# Redesigning a minibinder against a bacterial peroxiredoxin

Our target is a bacterial peroxiredoxin, an enzyme that reduces peroxides.

Target sequence: MTTFLKVGDKAPDFSLSATGDTTVRLYDALKQGPVLLLFYPLDWSPVCTKELCGINDGFREFKNLGIQVLGISVDSVFSHGAFAEKHGISFPLLSDFNREVCTLYGVKHEEILGLKGIAKRSVFIIDTSGFLRFVWVSDDPSVMPDMDEIKRQIKALR

We start with a helical minibinder of 65 residues: SEEIERAEKFLEEKGITAEEWYEIQGKLAKEFQKRGLSQKEFKEFMSLLYDDPEAFWEKMKEILQ

The two are predicted to dock like this:
């Protein structure tokens, strides 16, 4: 049984291809500072676009608070690259093309709206020691995360 | 933004479910790669969804047919 990760759990490690012809390993990124993982269902979806653009608009504040943002969906890096360029997304978009990481994090939709294997909209905040400090997961793809709560949780990492 | 809302409304008017949209964009990305078209060309094409959704729809049908 893949259960929901919770605050205090150790975040599972992973490596995924990302925009900019790079590979991101979570625990290597954590050496540079805490990480916010943003799982989202699909590139080019209007709801996901609103979410990512909203995160990107606040990205300067997140960066000033010392947090790295990583977006993750099952789309290819080909799609991610085009999508990030269109909308000016300045943080990396990681390709979970084989559904391995959304499965590992317990955020893969088994079946929703006839879809299999897309990521649930979710936010994980991970400290530099690899412990989860905030977890939000939505089973409803139309529900967006609370940006004010996210900002509060980032500030609390001090 | 206005562009995102325009795209959202357009897809709703066409009756496109989230699953159908995932299939469409995935097929488009695969077709662009199959034809040797660049990520920049894919960006320019997918941008039509936001900039001119009716032009997007017409071209999408040509590409996928």
């Amino acid at each position: 049984m893949t259960t929901f990760l919770k605050v205090g759990d150790k975040a599972p490690d992973f490596s995924l291809s990302a925009t900019g012809d790079t590979t991101v390993r979570l625990y290597d990124a954590l050496k540079q500072g805490p990480v916010l993982l943003l799982f989202y269902p699909l590139d080019w979806s209007p709801v996901c676009t609103k979410e990512l653009c909203g995160i990107n608009d606040g990205f300067r504040e997140f960066k000033n608070l010392g947090i790295q943002v990583l977006g993750i969906s099952v789309d290819s890096v080909f799609s991610h690259g085009a999508f990030a360029e269109k909308h000016g997304i300045s943080f990396p978009l990681l390709s979970d093309f084989n559904r391995e990481v959304c499965t590992l994090y317990g955020v893969k939709h088994e079946e929703i709206l006839g879809l299999k294997g897309i990521a649930k909209r979710s936010v994980f905040i991970i400290d530099t020691s690899g412990f989860l400090r905030f977890v939000w997961v939505s089973d409803d793809p139309s529900v967006m995360p609370d940006m004010d709560e996210i900002k509060r949780q980032i500030k609390a990492l001090r | 933004s206005e562009e995102i809302e325009r795209a959202e409304k357009f897809l709703e008017e066409k009756g496109i479910t989230a699953e159908e949209w995932y299939e469409i964009q995935g097929k488009l990305a695969k077709e662009f790669q199959k034809r040797g078209l660049s990520q920049k060309e894919f960006k320019e094409f997918m941008s039509l969804l936001y900039d001119d959704p009716e032009a997007f729809w017409e071209k999408m049908k040509e590409i996928l047919q």

The site includes the target's W44 loop, the adjoining helix carrying P46 and K50, a helix running through F78 to H87, and a greasy loop around I112. Every structure and effect on binding here is a computer prediction, with nothing measured. We compare each mutant with the working design, the best so far.

## E19->F and F42->Y

Binder E19 touches target G114 and L115, while binder F42 rests on target F78, S79 and A82. Against the target, this pair makes for about the same predicted binding.

F19 spreads over target H109, I112, L115 and I118, while Y42 loses A82. A gain may offset a loss, or neither may matter. We keep neither.

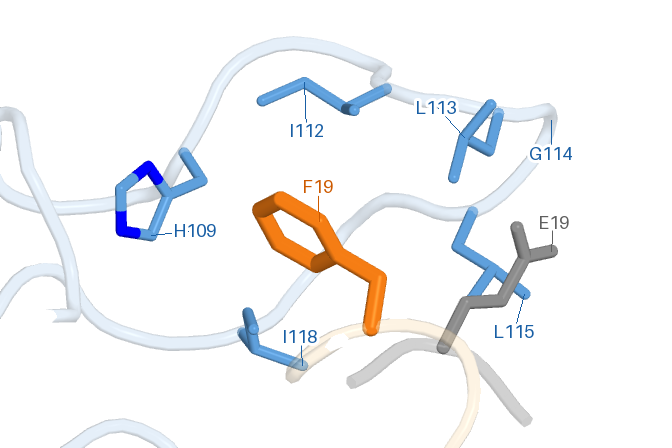
E19->F near target I112, L115 and I118, with the old side chain gray, the new one orange and target residues blue. Each close-up shows one of several predicted models, with close polar atoms joined by dashes; the description keeps to bonds found in a majority of the models.

## A18->E

Binder A18 lies against target L113. The short version: likely no change in binding.

The glutamate hydrogen-bonds to target S45 and touches V47, perhaps only repaying the cost of shedding water. The starting design stays.

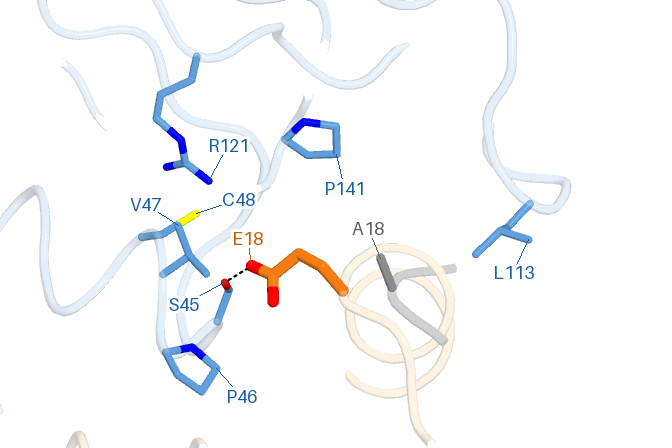
A18->E near target S45, V47 and L113.

## Y50->F

Binder Y50 contacts target W44, K86 and H87, and hydrogen-bonds to T49 and the W44 backbone. Predicted binding after the mutation is better than that of the working design.

F50 gives up the hydrogen bonds and sits against target W44, T49 and H87. This spot probably suits a plain ring better than a hydroxyl that is costly to bury. We carry F50 forward.

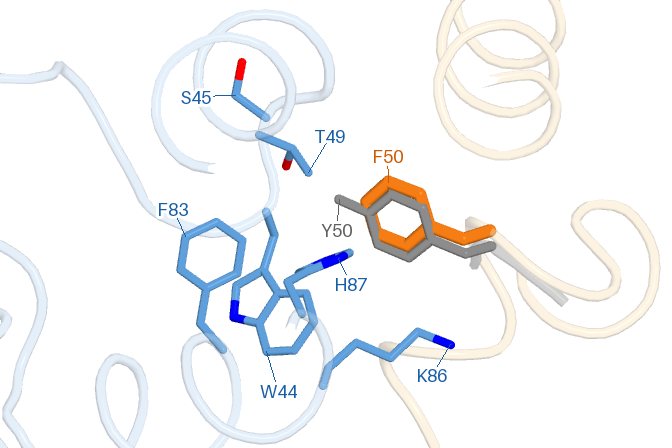
Y50->F among target W44, T49 and H87.

## E19->L

Binder E19 now touches target I112. Leucine here leaves us an equally good binder, by prediction.

L19 meets target L113 instead, apparently just trading neighbors on the loop. We keep glutamate.

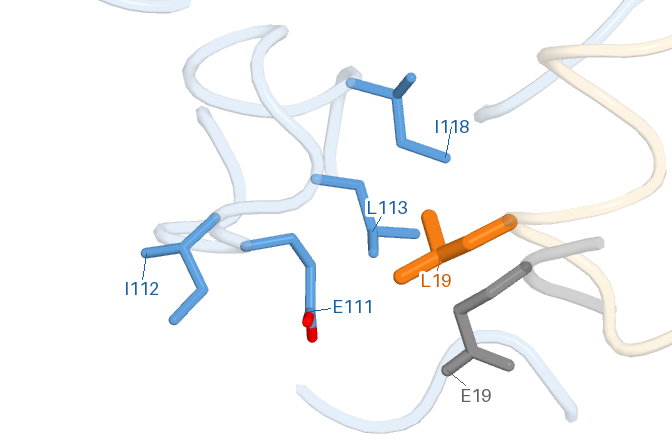
E19->L near target I112 and L113.

## M46->F

Binder M46 leans on target W44. Against the target, phenylalanine makes for a worse predicted binder.

F46 still reaches that tryptophan, but binder W21 loses it, and binder F32 and Q33 lose target F78. The rigid ring probably crowds a space that flexible methionine fits. Methionine stays.

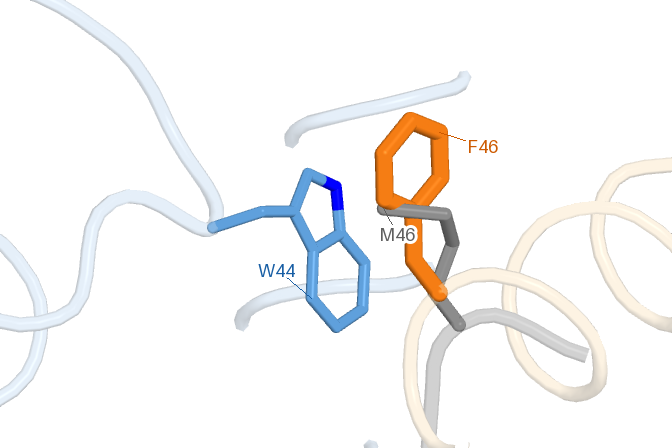
M46->F beside target W44.

## W21->N and Q25->K

Binder W21 covers target W44 and S45 and hydrogen-bonds to the W44 backbone. Binder Q25 touches that tryptophan too, and bonds to the target's D43 backbone. In short: likely worse binding.

N21 only grazes target S45 and P46, and K25 touches W44 and S45 without the hydrogen bond. Losing the large ring may be the cost, though we cannot separate the mutations. Both are dropped.

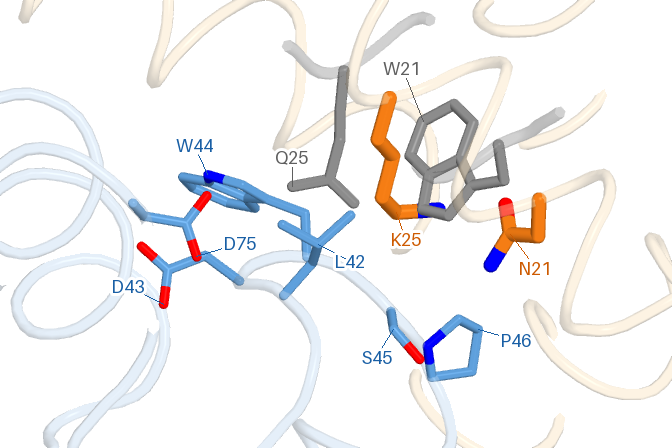
W21->N and Q25->K near target D43, W44 and P46.

## Y22->A and K43->Y

Binder Y22 nestles against target L42, L115 and I118. Binder K43 runs along target A82, E85 and K86, forming a salt bridge with E85. Modelled binding afterward is worse than the working design's.

The binder shifts, and Y43 reaches target W44, F78, S79 and A82, while A22 scarcely meets L42 and L115. Emptying that hydrophobic patch could outweigh any gain at 43. We take neither mutation.

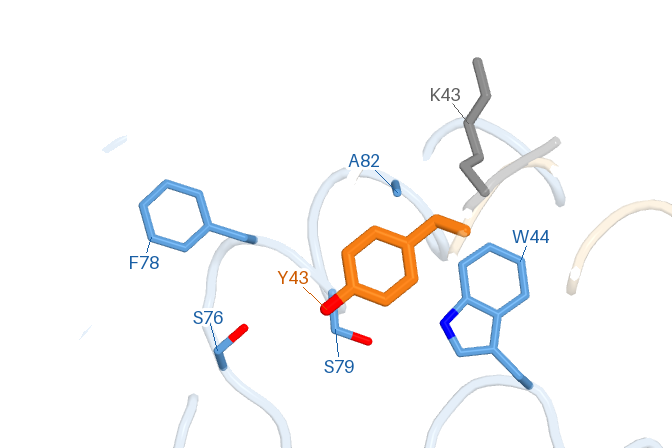
K43->Y near target W44, F78 and A82, with the old binder laid onto the new pose.

## Q25->E and L49->A

Binder Q25 bonds to the target's D43 backbone and touches W44, which binder L49 only brushes. These mutations leave a binder predicted to be weaker.

No reliable placement emerges, so we have no contacts to read. Glutamate might be repelled by target D43 and D75, or alanine might loosen the binder's core. We discard both.

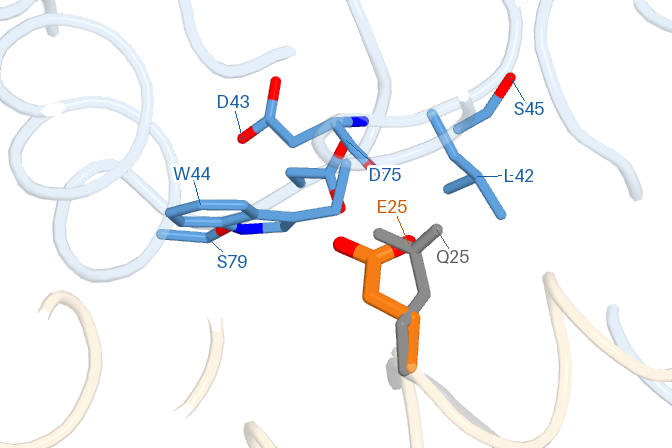
Q25->E near target D43, W44 and D75.

## A18->E and K43->V

Binder A18 has no consistent partner in the working design, and binder K43 pairs with target E85. Against the target, this combination makes for a far better predicted binder.

The pose shifts. V43 settles against target W44, F78, S79 and A82, while E18 bonds to S45 and touches V47, P141 and S142. A compact hydrophobe plausibly seats the helix better. A18->E did little by itself earlier, which points to valine or to cooperation. We adopt both.

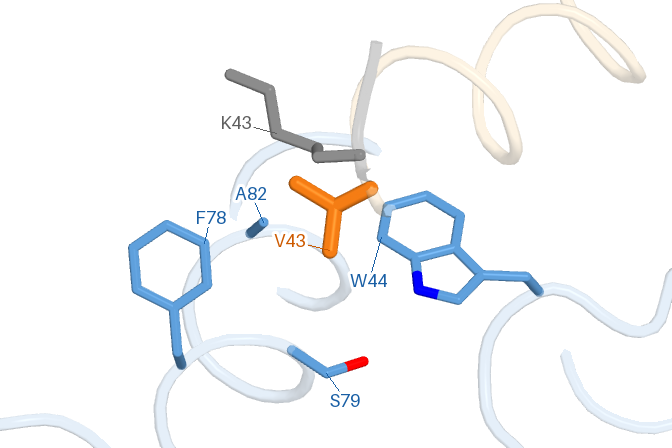
K43->V among target W44, F78, S79 and A82, with the old binder laid onto the new pose.

## V43->K and I63->Y

Binder V43 occupies that patch by target W44, while binder I63 makes no lasting target contact. The short version: probably worse binding.

K43 returns to target A82, E85 and K86, salt bridge included, and Y63 stays off the interface. Lost valine packing is the likelier cause. The working design stands.

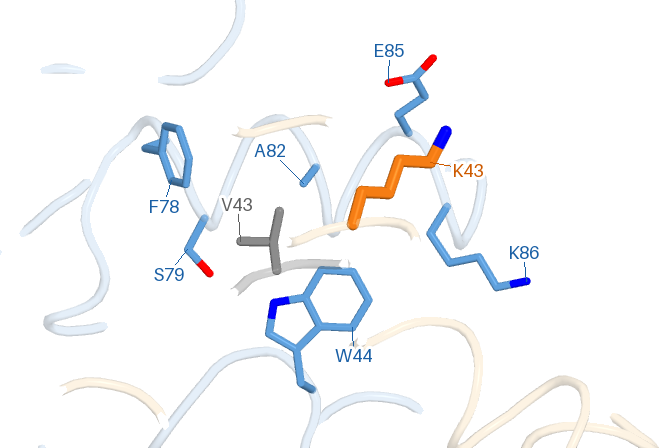
V43->K near target W44, F78 and E85.

## W21->F and Q25->K

Binder W21 now touches target S45 and P46. Binder Q25 touches target L42 and bonds to the D43 backbone. Computed binding with both mutations is better than the working design's.

F21 adds target W44, and K25 keeps glutamine's contacts while gaining a salt bridge to target D75. Lysine fared worse alongside N21, so it may need an aromatic neighbor or this newer pose. We keep both without crediting either alone.

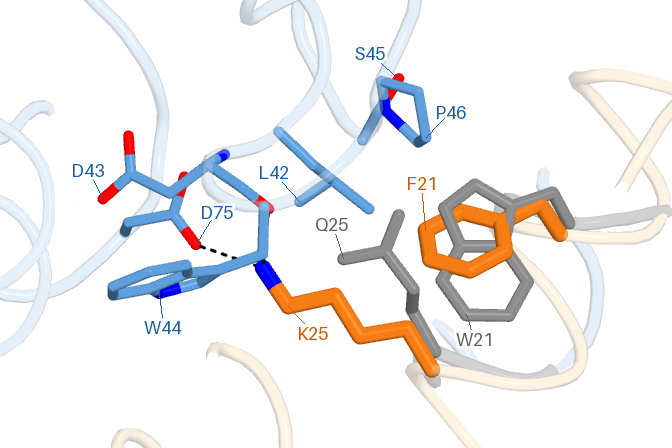
W21->F and Q25->K near target W44, P46 and D75.

## V43->K and L49->F

Binder V43 sits by target W44 and F78, and binder L49 touches target P46. The pair leaves a much weaker binder, as modelled.

F49 keeps P46, but K43 turns to target E85, the pose moves, and binder E18 loses target P141. The lysine may have unseated the binder. Neither is kept.

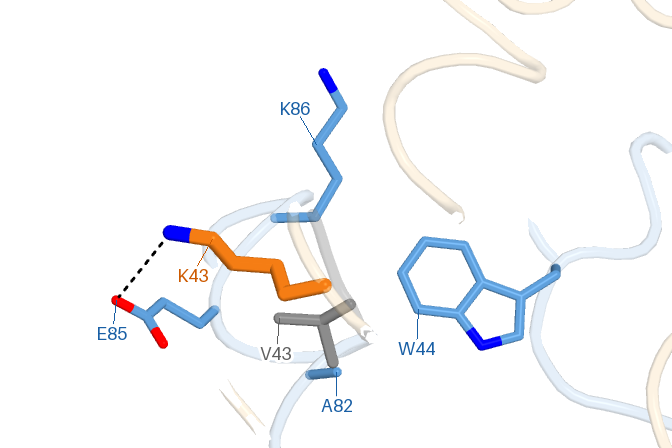
V43->K near target W44 and E85, with the old binder laid onto the new pose.

## V43->K

Now only binder V43 changes, at its contact with target W44, F78, S79 and A82. Against the target, this makes for far worse predicted binding.

K43 lies along target A82, E85 and K86 without a salt bridge. Binder E18 and Y22 lose target P141, and Y22 loses its hydrogen bond to target R121. This isolates valine's contribution and suggests that it positions distant contacts too. Valine stays.

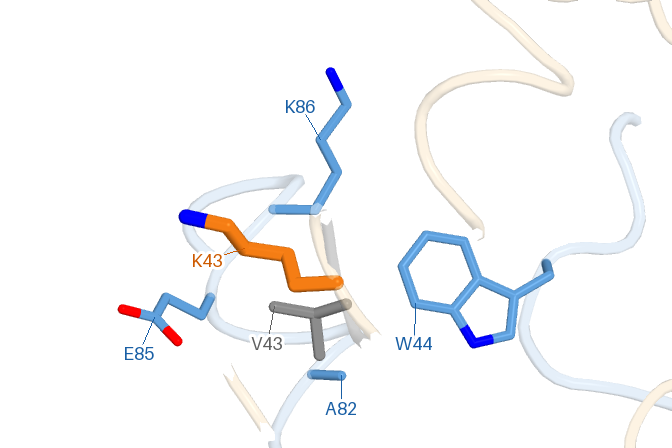
V43->K near target W44, A82 and K86, with the old binder laid onto the new pose.

## E8->K

Binder E8 forms a salt bridge with target K50. In brief: likely much worse binding.

K8 touches target P46 and K50, putting positive charges together. Binder E5 picks up a bridge to K50, but apparently cannot compensate. We retain E8.

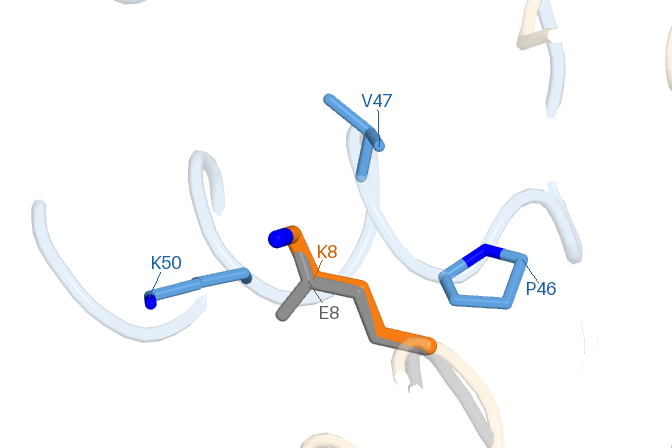
E8->K near target P46 and K50.

## E19->K and V43->K

Binder E19 just skims target I112, while binder V43 contacts the target's W44 patch. Expected binding afterward is far below the working design's.

K19 meets target G114 and L115, and K43 moves toward E85 and K86. The pose shifts, and binder E18 loses its bond to target S45. Removing valine could explain this by itself. We keep neither.

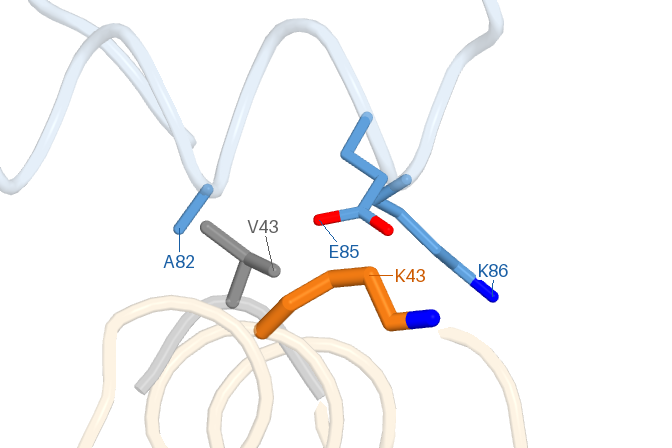
V43->K near target A82, E85 and K86, with the old binder laid onto the new pose.

## A29->V and V43->K

Binder A29 has no regular target contact, and binder V43 lies against target W44 and F78. These mutations leave a far weaker predicted binder.

V29 reaches target F78 and K43 bridges to E85, but the binder shifts and its E18 loses target V47 and P141. The new contacts seem unable to replace V43. Both are set aside.

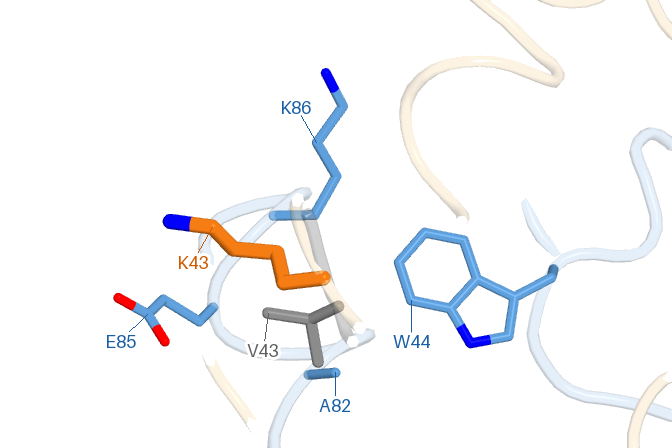
V43->K near target W44, E85 and K86, with the old binder laid onto the new pose.

## The resulting design

The best design overall carries A18->E, W21->F, Q25->K, K43->V and Y50->F. Its modelled interface is confident, and it is predicted to bind far better than the start.

Final sequence: SEEIERAEKFLEEKGITEEEFYEIKGKLAKEFQKRGLSQKEFVEFMSLLFDDPEAFWEKMKEILQ

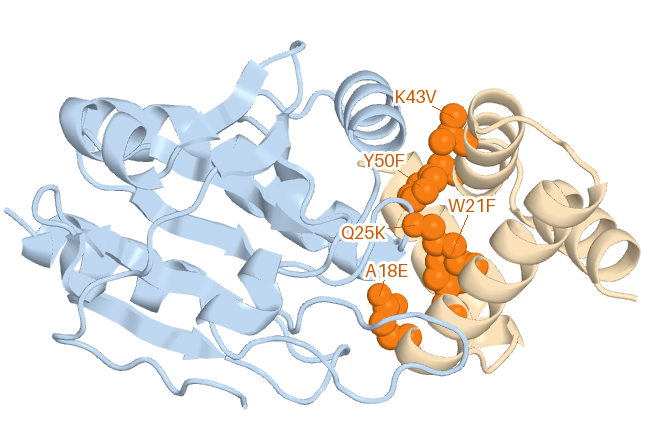
The final complex, with the target pale blue, the binder pale orange and side chains that differ from the start as orange spheres.

## What this target wants

The predictions favor well-fitted hydrophobic side chains around target W44: valine at binder position 43, phenylalanine at 50, methionine at 46 and probably an aromatic at 21. Binder Y22 appears to anchor the patch around target L42 and I118.

Around that core, they favor complementary charges, most clearly binder E8 opposite target K50. Binder K25 with target D75, and binder E18 with target S45 and R121, fit the pattern, though neither shows a benefit alone. Binder position 19 seems to offer little.

They argue against lysine at binder positions 43 and 8, phenylalanine at 46 and, less certainly, small residues at 21 or 22 and an acid at 25. At binder positions 43 and 50, the predictions favor a snug nonpolar fit even at the price of a salt bridge or hydrogen bonds.